# VHH variants against a DUF1801 domain-containing protein

Target, a bacterial DUF1801 domain-containing protein: MMPNAFASIDEYLAAVADPRQRATLEKLRRTIKSTVPHAEECFSYGMPAFRVGKPLVAFAAARRHCALYPMSGRIIAELADELSKFDTSKGTIRFQPERPPSAALLRRIIRARLAEIESATSKKSAKGKSVKKKCAKAKTANGKSVKKKTAKNK

Starting VHH, with residues numbered sequentially along the chain: QVQLVESGGGLVQAGGSLRLSCAASGFDGTVWRMEWYRQAPGKEREGVAAILLAGHGTRYADSVKGRFTISRDNAKNTVYLQMNSLKPEDTAVYYCNVIIEDRDGFLHDYWGQGTQVTVSA

Here is the predicted structure of the unmutated complex.
Amino acid sequence: MMPNAFASIDEYLAAVADPRQRATLEKLRRTIKSTVPHAEECFSYGMPAFRVGKPLVAFAAARRHCALYPMSGRIIAELADELSKFDTSKGTIRFQPERPPSAALLRRIIRARLAEIESATSKKSAKGKSVKKKCAKAKTANGKSVKKKTAKNK
Amino acid sequence: QVQLVESGGGLVQAGGSLRLSCAASGFDGTVWRMEWYRQAPGKEREGVAAILLAGHGTRYADSVKGRFTISRDNAKNTVYLQMNSLKPEDTAVYYCNVIIEDRDGFLHDYWGQGTQVTVSA
């Protein structure tokens, strides 16, 4: 039993009351998917998210802004110059729907996080077991997870 | 330390009402999401109601829709569950779950200890 308020990111976005936030977050979702096509849609902390074994990013509509969570303590600091126009914390980028991060900047954030995931996975497979963070699986368009017939779990 | 204080449970006759509350304290940050779950004896814990920050909506389990209303008092960091037209099958321990963004922008989830609701026939 999954105590989940939303079955999919589609359902989450449909519940976003502000159409500008909804449109901007839908575009952000598409940019993430095109940047990392193998990333799985999911929910993390009740928010729409993507994972590649580990959490890649999460995003949400707040009352007065949109938020992007790179799921990293380092990326926002490393990209501080490019993010100087945004309201940021160590783990969050906040933006108005009319002024989101550009597609180029978003891809750069996503690729930086993906590189962290891949580096940590490579080092852990050399030394031992990886640690997975919980990420509730989002339903696909047909409402079920697609099973992988030929893939090994690794 | 973050504390969740649940209250408002008790014994009530069928058709009656109760109002649960969950107050979150001891954190620096923003509450992103507050939820109520319940667990009846011998059953799995199930989601009852959720309220999202910024008024993006509320969600209810089908079994409580139209009878229960979740609400929030932002000034008190408190979530409420108004339970009307209570039925014996609503008997359960009710748990508060909150998602908090700390001042550094990192997300955490916390659970309350639970409050008993008993609905007699």

Every structure here is modelled, and whether a sequence change helps or hurts is inferred from how a structure prediction model scores the interface; nothing has been measured.

## The CDR3 tip and Y45

The first variant makes one swap, F106->P. F106 sits near the tip of the binder's CDR3, where its ring lies against G73, K90 and G91 of the target. The variant is far inferior to the starting design by the score, so the start remains the running best. The model no longer settles on a placement for the binder, and P106 has no contacts that can be trusted. A likely reason is the loss of a broad aromatic face that covered these loop residues.

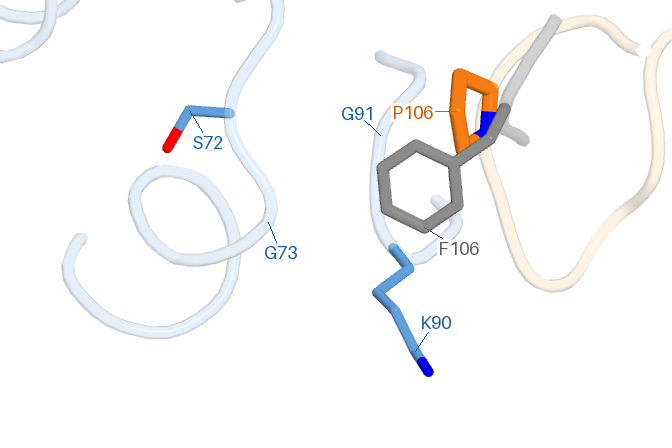
Close-up of F106->P, with the old side chain gray, the new one orange and the target's S72, G73, K90 and G91 blue. The close-ups each come from a single predicted structure, whose polar contacts are dashed; some don't hold up in repeat predictions, and the text doesn't count them.

The next variant swaps I99->L. I99 lies early in CDR3, and its side chain rests against the ring of the target's Y45. By the score this variant is also far inferior, and the running best stays put. No dependable contacts can be read for L99. The two side chains are equally greasy and equal in size, differing only in where they branch, and the contacts don't explain so large a drop.

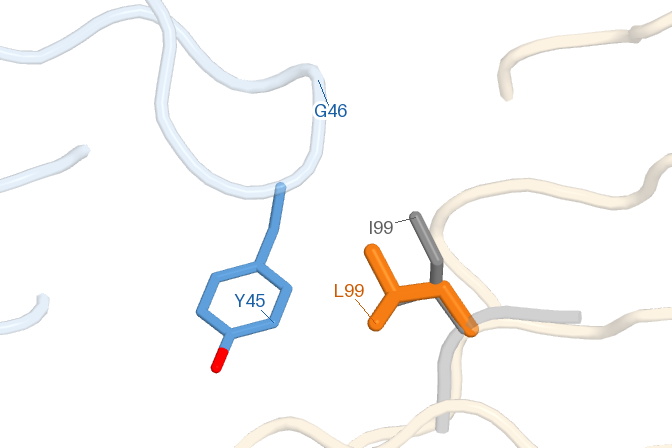
Close-up of I99->L, with the target's Y45 and G46 drawn.

## CDR2 and CDR3 in combination

This variant joins A54->S/I99->Y/F106->P. A54, in the binder's CDR2, touches the target's A62; I99 leans on Y45; F106 covers G73, K90 and G91. The score puts the variant far below the running best, which is kept. The binder's placement is again unsettled, so none of the three new residues can be assigned a contact. F106->P does as badly by itself, which may be enough to account for the result; what the other two swaps contribute is unknown.

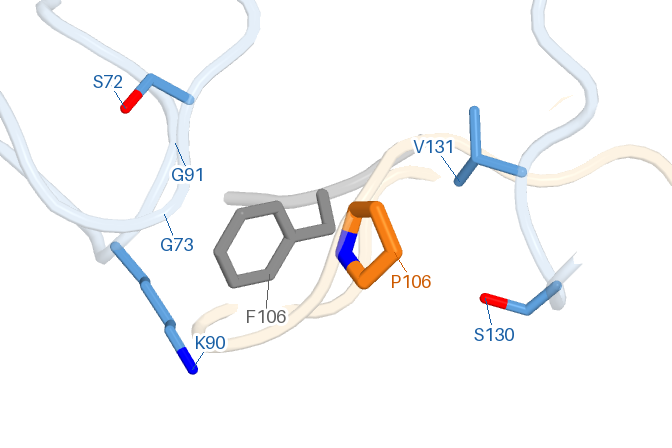
Close-up of F106->P in the triple variant, with the target's S72, G73, K90, G91, S130 and V131 drawn.

Next comes A54->R/D104->P/G105->H. A54 touches A62. In CDR3, D104 forms backbone-to-backbone hydrogen bonds with K90 and G91 and lies against K90, while the backbone of its neighbor G105 hydrogen-bonds to T92. The variant is far inferior by the score and is not carried forward. The model gives no reliable position for R54, P104 or H105. One plausible cause is that proline, with its restricted backbone, cannot hold the pairing D104 makes, though the three swaps are not separated.

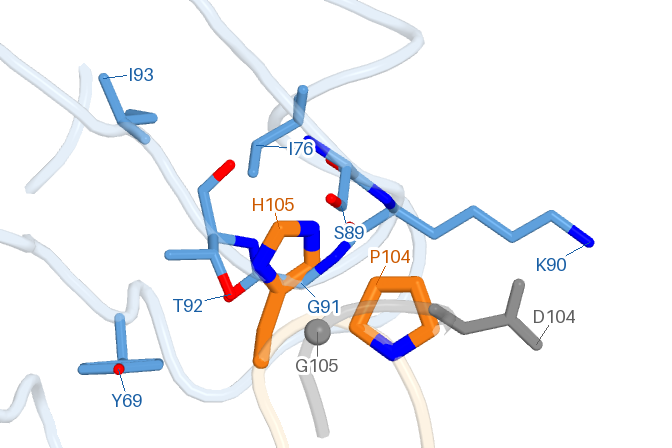
Close-up of D104->P and G105->H, the variant laid onto the earlier design's pose, with the target's Y69, I76, S89, K90, G91, T92 and I93 drawn.

The following variant is I99->F/L107->F/H108->E, all in CDR3. I99 rests on Y45, L107 fills the space between Y45, M47 and Y69, and H108 only grazes Y45. Here too the variant scores far lower, and the running best is unchanged. No trustworthy contacts remain for F99, F107 or E108. Phenylalanine is bulkier than the isoleucine and leucine it replaces, so crowding is possible, but the new negative charge at E108 could matter as well.

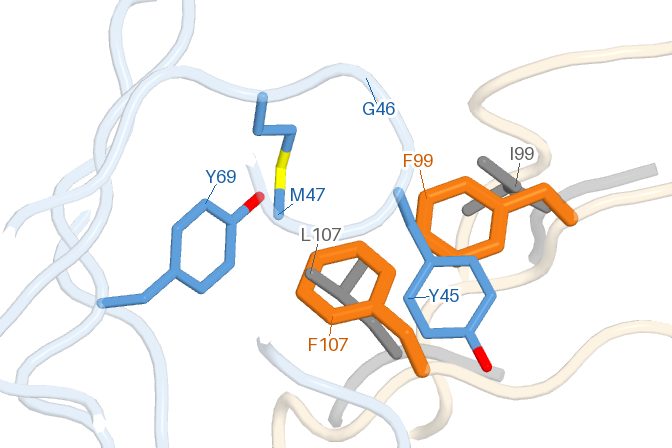
Close-up of I99->F and L107->F, with the target's Y45, G46, M47 and Y69 drawn.

D104->S/G105->T/F106->Y changes three consecutive residues of the CDR3 tip. D104 pairs by backbone with K90 and G91, G105 by backbone with T92, and F106 sets its ring against G73, K90 and G91. The outcome is far inferior by the score, and the running best holds. The pose is too uncertain to say what S104, T105 or Y106 touches. Tyrosine keeps an aromatic ring, so loss of the ring cannot be the explanation here; the contacts leave the cause open.

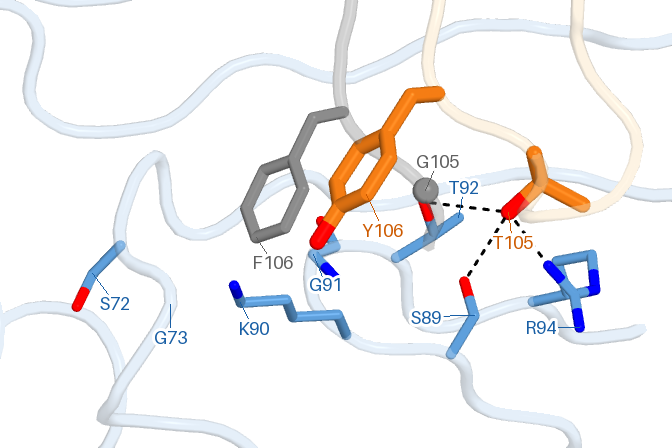
Close-up of G105->T and F106->Y, with the target's S72, G73, S89, K90, G91, T92 and R94 drawn.

The next variant combines G55->D/I99->L/G105->Q. G55, in CDR2, has no lasting contact with the target; I99 sits against Y45; G105 makes its backbone hydrogen bond to T92. Scored against the running best, the variant is far inferior and is dropped. D55, L99 and Q105 all lack a dependable placement. I99->L is just as damaging alone, so it may be sufficient here, and the other two swaps remain unjudged.

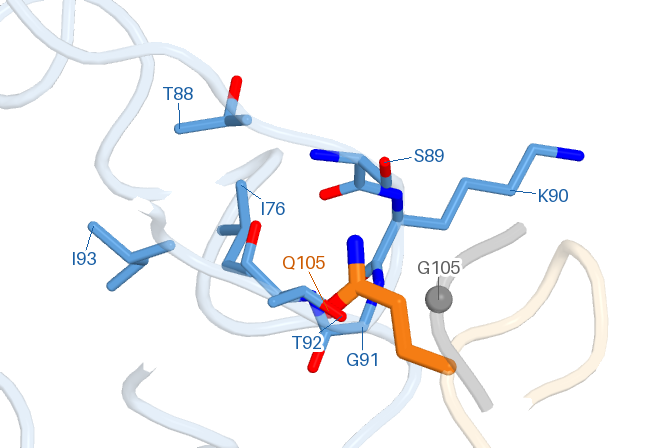
Close-up of G105->Q, the variant laid onto the earlier design's pose, with the target's I76, T88, S89, K90, G91, T92 and I93 drawn.

L52->T/F106->V/D109->F spans both loops. L52, in CDR2, rests against the target's F6; F106 covers G73, K90 and G91; D109, at the end of CDR3, just reaches Y45. This variant is far inferior by the score, leaving the running best in place. T52, V106 and F109 cannot be located with confidence. Two of the swaps shrink nonpolar side chains that lie on the target, which may weaken the fit, but no single swap can be blamed.

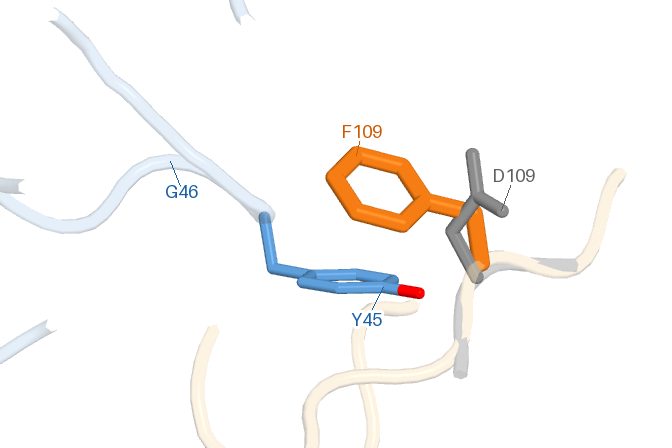
Close-up of D109->F, the variant laid onto the earlier design's pose, with the target's Y45 and G46 drawn.

## L107 and G105 in CDR3

A single swap, L107->A, comes next. L107 lies late in CDR3, its side chain set among the target's Y45, M47 and Y69. The variant is far inferior by the score, and the running best is retained. A107 has no contacts that can be relied on. Alanine is nonpolar too but much smaller, so it probably leaves this three-residue patch poorly filled.

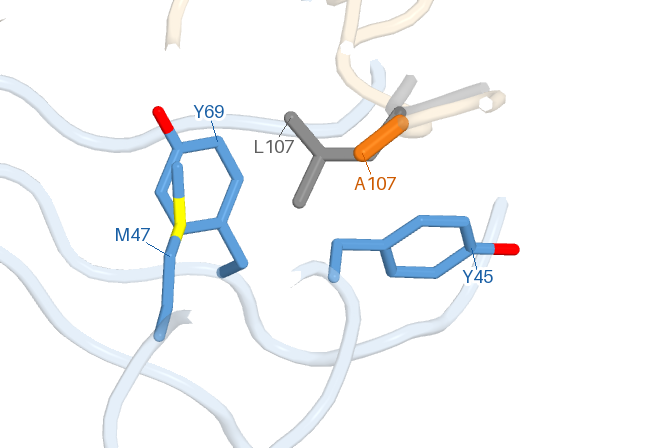
Close-up of L107->A, the variant laid onto the earlier design's pose, with the target's Y45, M47 and Y69 drawn.

G105->P is also tried alone. G105 has no side chain to offer; its contribution is the backbone hydrogen bond to T92. By the score the variant is plainly inferior, though not by the wide margins seen so far, and it is not kept. The binder is now modelled in a different pose, in which P105 has no lasting contact with the target. Proline's rigid ring probably prevents the backbone from keeping its bond to T92.

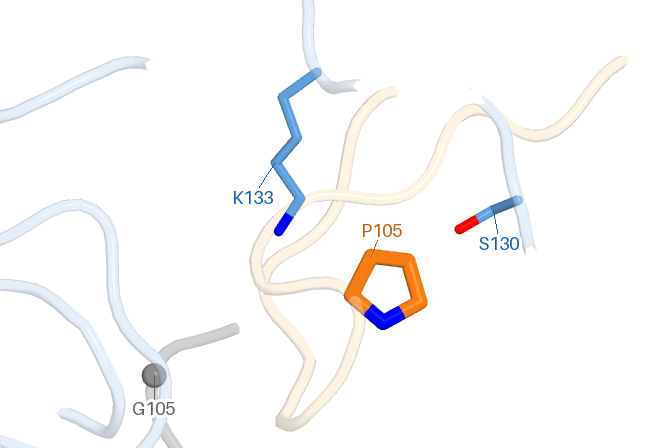
Close-up of G105->P, the old binder laid onto the new pose, with the target's S130 and K133 drawn.

## CDR2 at F6 and A62, with CDR3

The next variant carries L52->I/A54->K/F106->L. L52 rests on F6, A54 on A62, and F106 on G73, K90 and G91. The result is far inferior by the score, so the running best stands. The model offers no firm position for I52, K54 or L106. A lysine brought to a small nonpolar neighbor such as A62 is one possible problem, and the lost ring at 106 is another; the variant doesn't distinguish them.

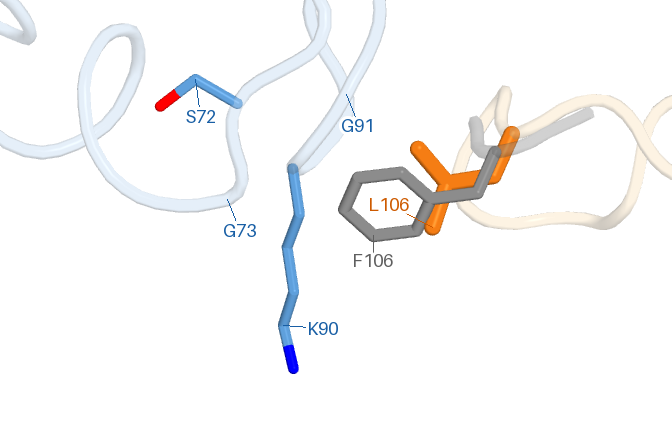
Close-up of F106->L, the variant laid onto the earlier design's pose, with the target's S72, G73, K90 and G91 drawn.

L52->K/A54->R/D104->E follows. L52 and A54 make the nonpolar CDR2 contacts with F6 and A62, and D104 pairs by backbone with K90 and G91 while lying against K90. This variant too is far inferior by the score and goes no further. K52, R54 and E104 are left without a settled pose. Putting two positive charges where the target presents nonpolar side chains is a likely cost, although D104->E may contribute.

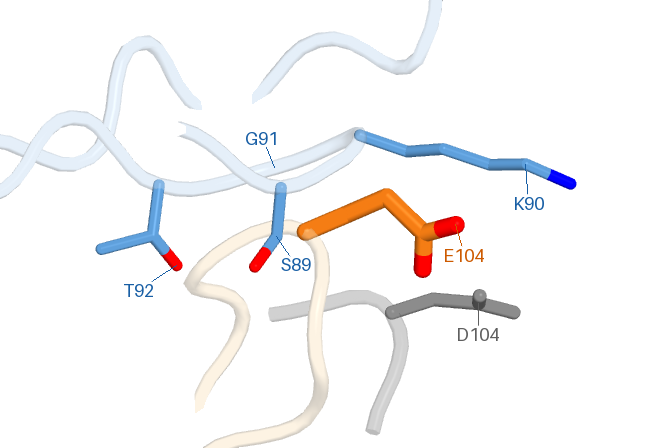
Close-up of D104->E, the variant laid onto the earlier design's pose, with the target's S89, K90, G91 and T92 drawn.

R103->Y/D104->E/F106->S returns to the CDR3 tip. R103 brushes S89, D104 holds its backbone pairing with K90 and G91, and F106 lies on G73, K90 and G91. The variant is far inferior by the score, and the running best is unaltered. Y103, E104 and S106 have no dependable contacts. Serine is small and polar where phenylalanine gave a wide nonpolar surface, a plausible but unisolated cause.

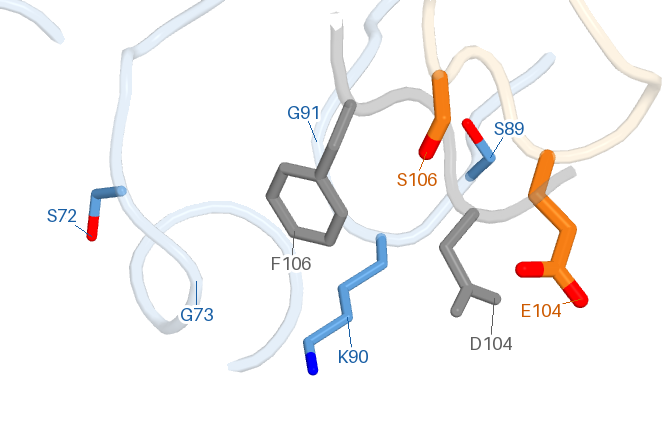
Close-up of D104->E and F106->S, with the target's S72, G73, S89, K90 and G91 drawn.

Next is A50->S/A54->V/L107->P. A50, in CDR2, has no lasting contact with the target; A54 touches A62; L107 sits among Y45, M47 and Y69. This variant is superior by the score, a plain gain, and becomes the running best. The pose shifts. S50 now grazes M2, V54 reaches Y12, A15 and V16, and P107 still covers Y45, M47 and Y69. Nearby, L52 adds A5 and L53 picks up A62, while R59 gives up F6. Valine's extra nonpolar bulk probably suits its new neighbors, but the gain belongs to the three swaps together.

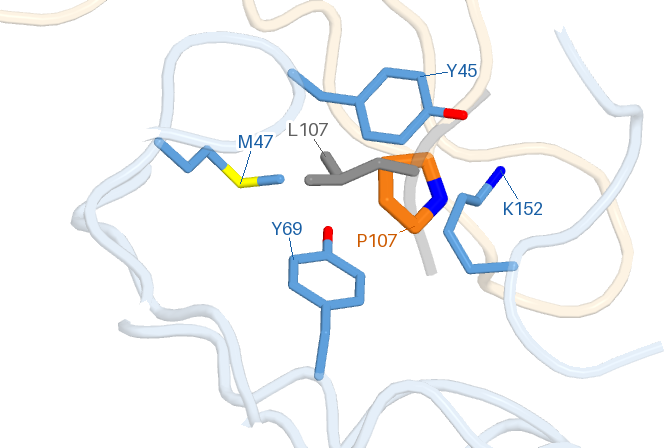
Close-up of L107->P, the old binder laid onto the new pose, with the target's Y45, M47, Y69 and K152 drawn.

## D104 and H108 in CDR3

From here each variant is built on the design with S50, V54 and P107. D104->T is made alone. In this design D104 still forms its backbone-to-backbone hydrogen bonds with K90 and G91. The variant is far inferior by the score, and the running best does not change. T104 only skims K90 and G91, and the backbone pairing is gone. Threonine also lacks aspartate's negative charge, which may have favored a place beside the positive K90.

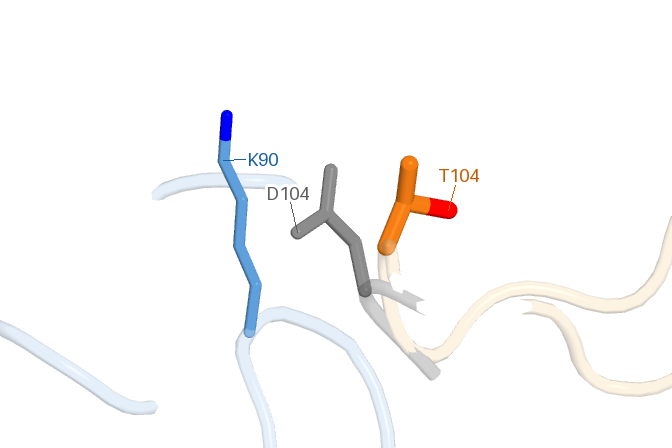
Close-up of D104->T, with the target's K90 drawn.

H108->G is another single swap on the same design. H108, near the end of CDR3, makes only slight contact with Y45. The variant is superior by the score, again a plain gain, and replaces the running best. G108 touches Y45 as lightly as the histidine did, but the neighboring D109 now lies against that ring. Removing the bulky imidazole may give D109 the room to do so.

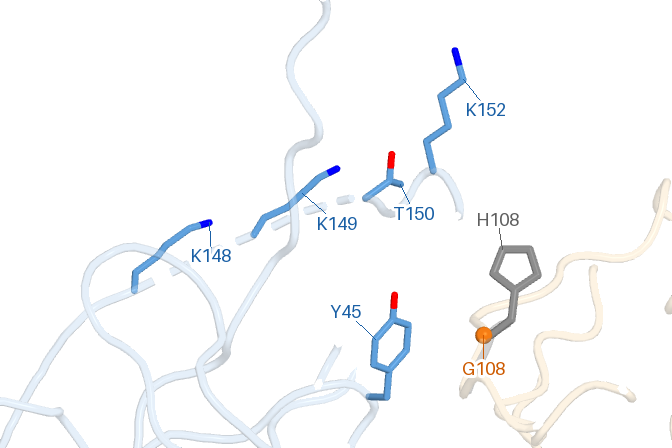
Close-up of H108->G, with the target's Y45, K148, K149, T150 and K152 drawn.

## The best design as a whole

The H108->G variant is the overall best. It carries A50->S/A54->V/L107->P/H108->G and is far superior to the starting design by the score, though the model is only moderately confident in its interface.

Best design: QVQLVESGGGLVQAGGSLRLSCAASGFDGTVWRMEWYRQAPGKEREGVASILLVGHGTRYADSVKGRFTISRDNAKNTVYLQMNSLKPEDTAVYYCNVIIEDRDGFPGDYWGQGTQVTVSA

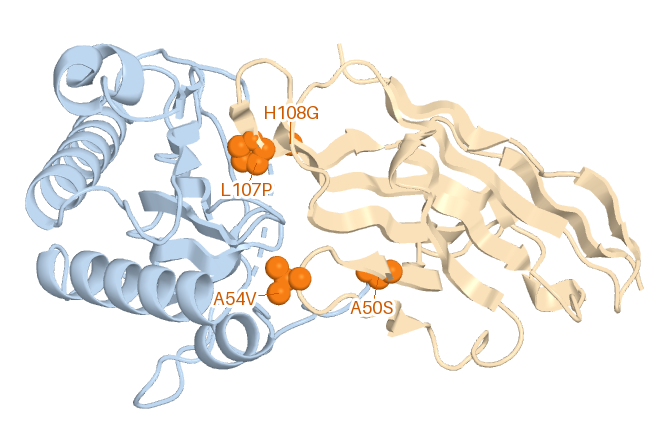
The whole final complex, with the target pale blue, the binder pale orange and the side chains that differ from the start shown as orange spheres.

## What this target wants from a binder

The predictions favor a CDR3 that keeps its tip intact. At 104, aspartate is the residue to hold: threonine alone is far inferior, and serine, glutamate and proline appear only in failing combinations. At 105, glycine is favored for its backbone bond to T92, and proline is the swap shown to hurt by itself. At 106, phenylalanine suits G73, K90 and G91; proline alone fails, while the other replacements, tyrosine included, are tested only in company.

Around Y45, the predictions favor isoleucine at 99, where even leucine does badly. Position 107 needs enough nonpolar bulk to cover Y45, M47 and Y69: alanine is too little, and proline is accepted as part of a superior trio. Glycine at 108 helps by itself.

CDR2 faces a largely nonpolar surface, so modest nonpolar side chains look best, with leucine at 52 and valine at 54. Lysine and arginine there are best avoided, a cautious lesson because they were never tried alone. W32, against M47, Y69 and the nearby alanines, and E101, bonded to Y69 and paired with the positive R94, also appear to anchor the modelled interface. Neither was varied, so keeping them is a sensible default rather than a tested rule.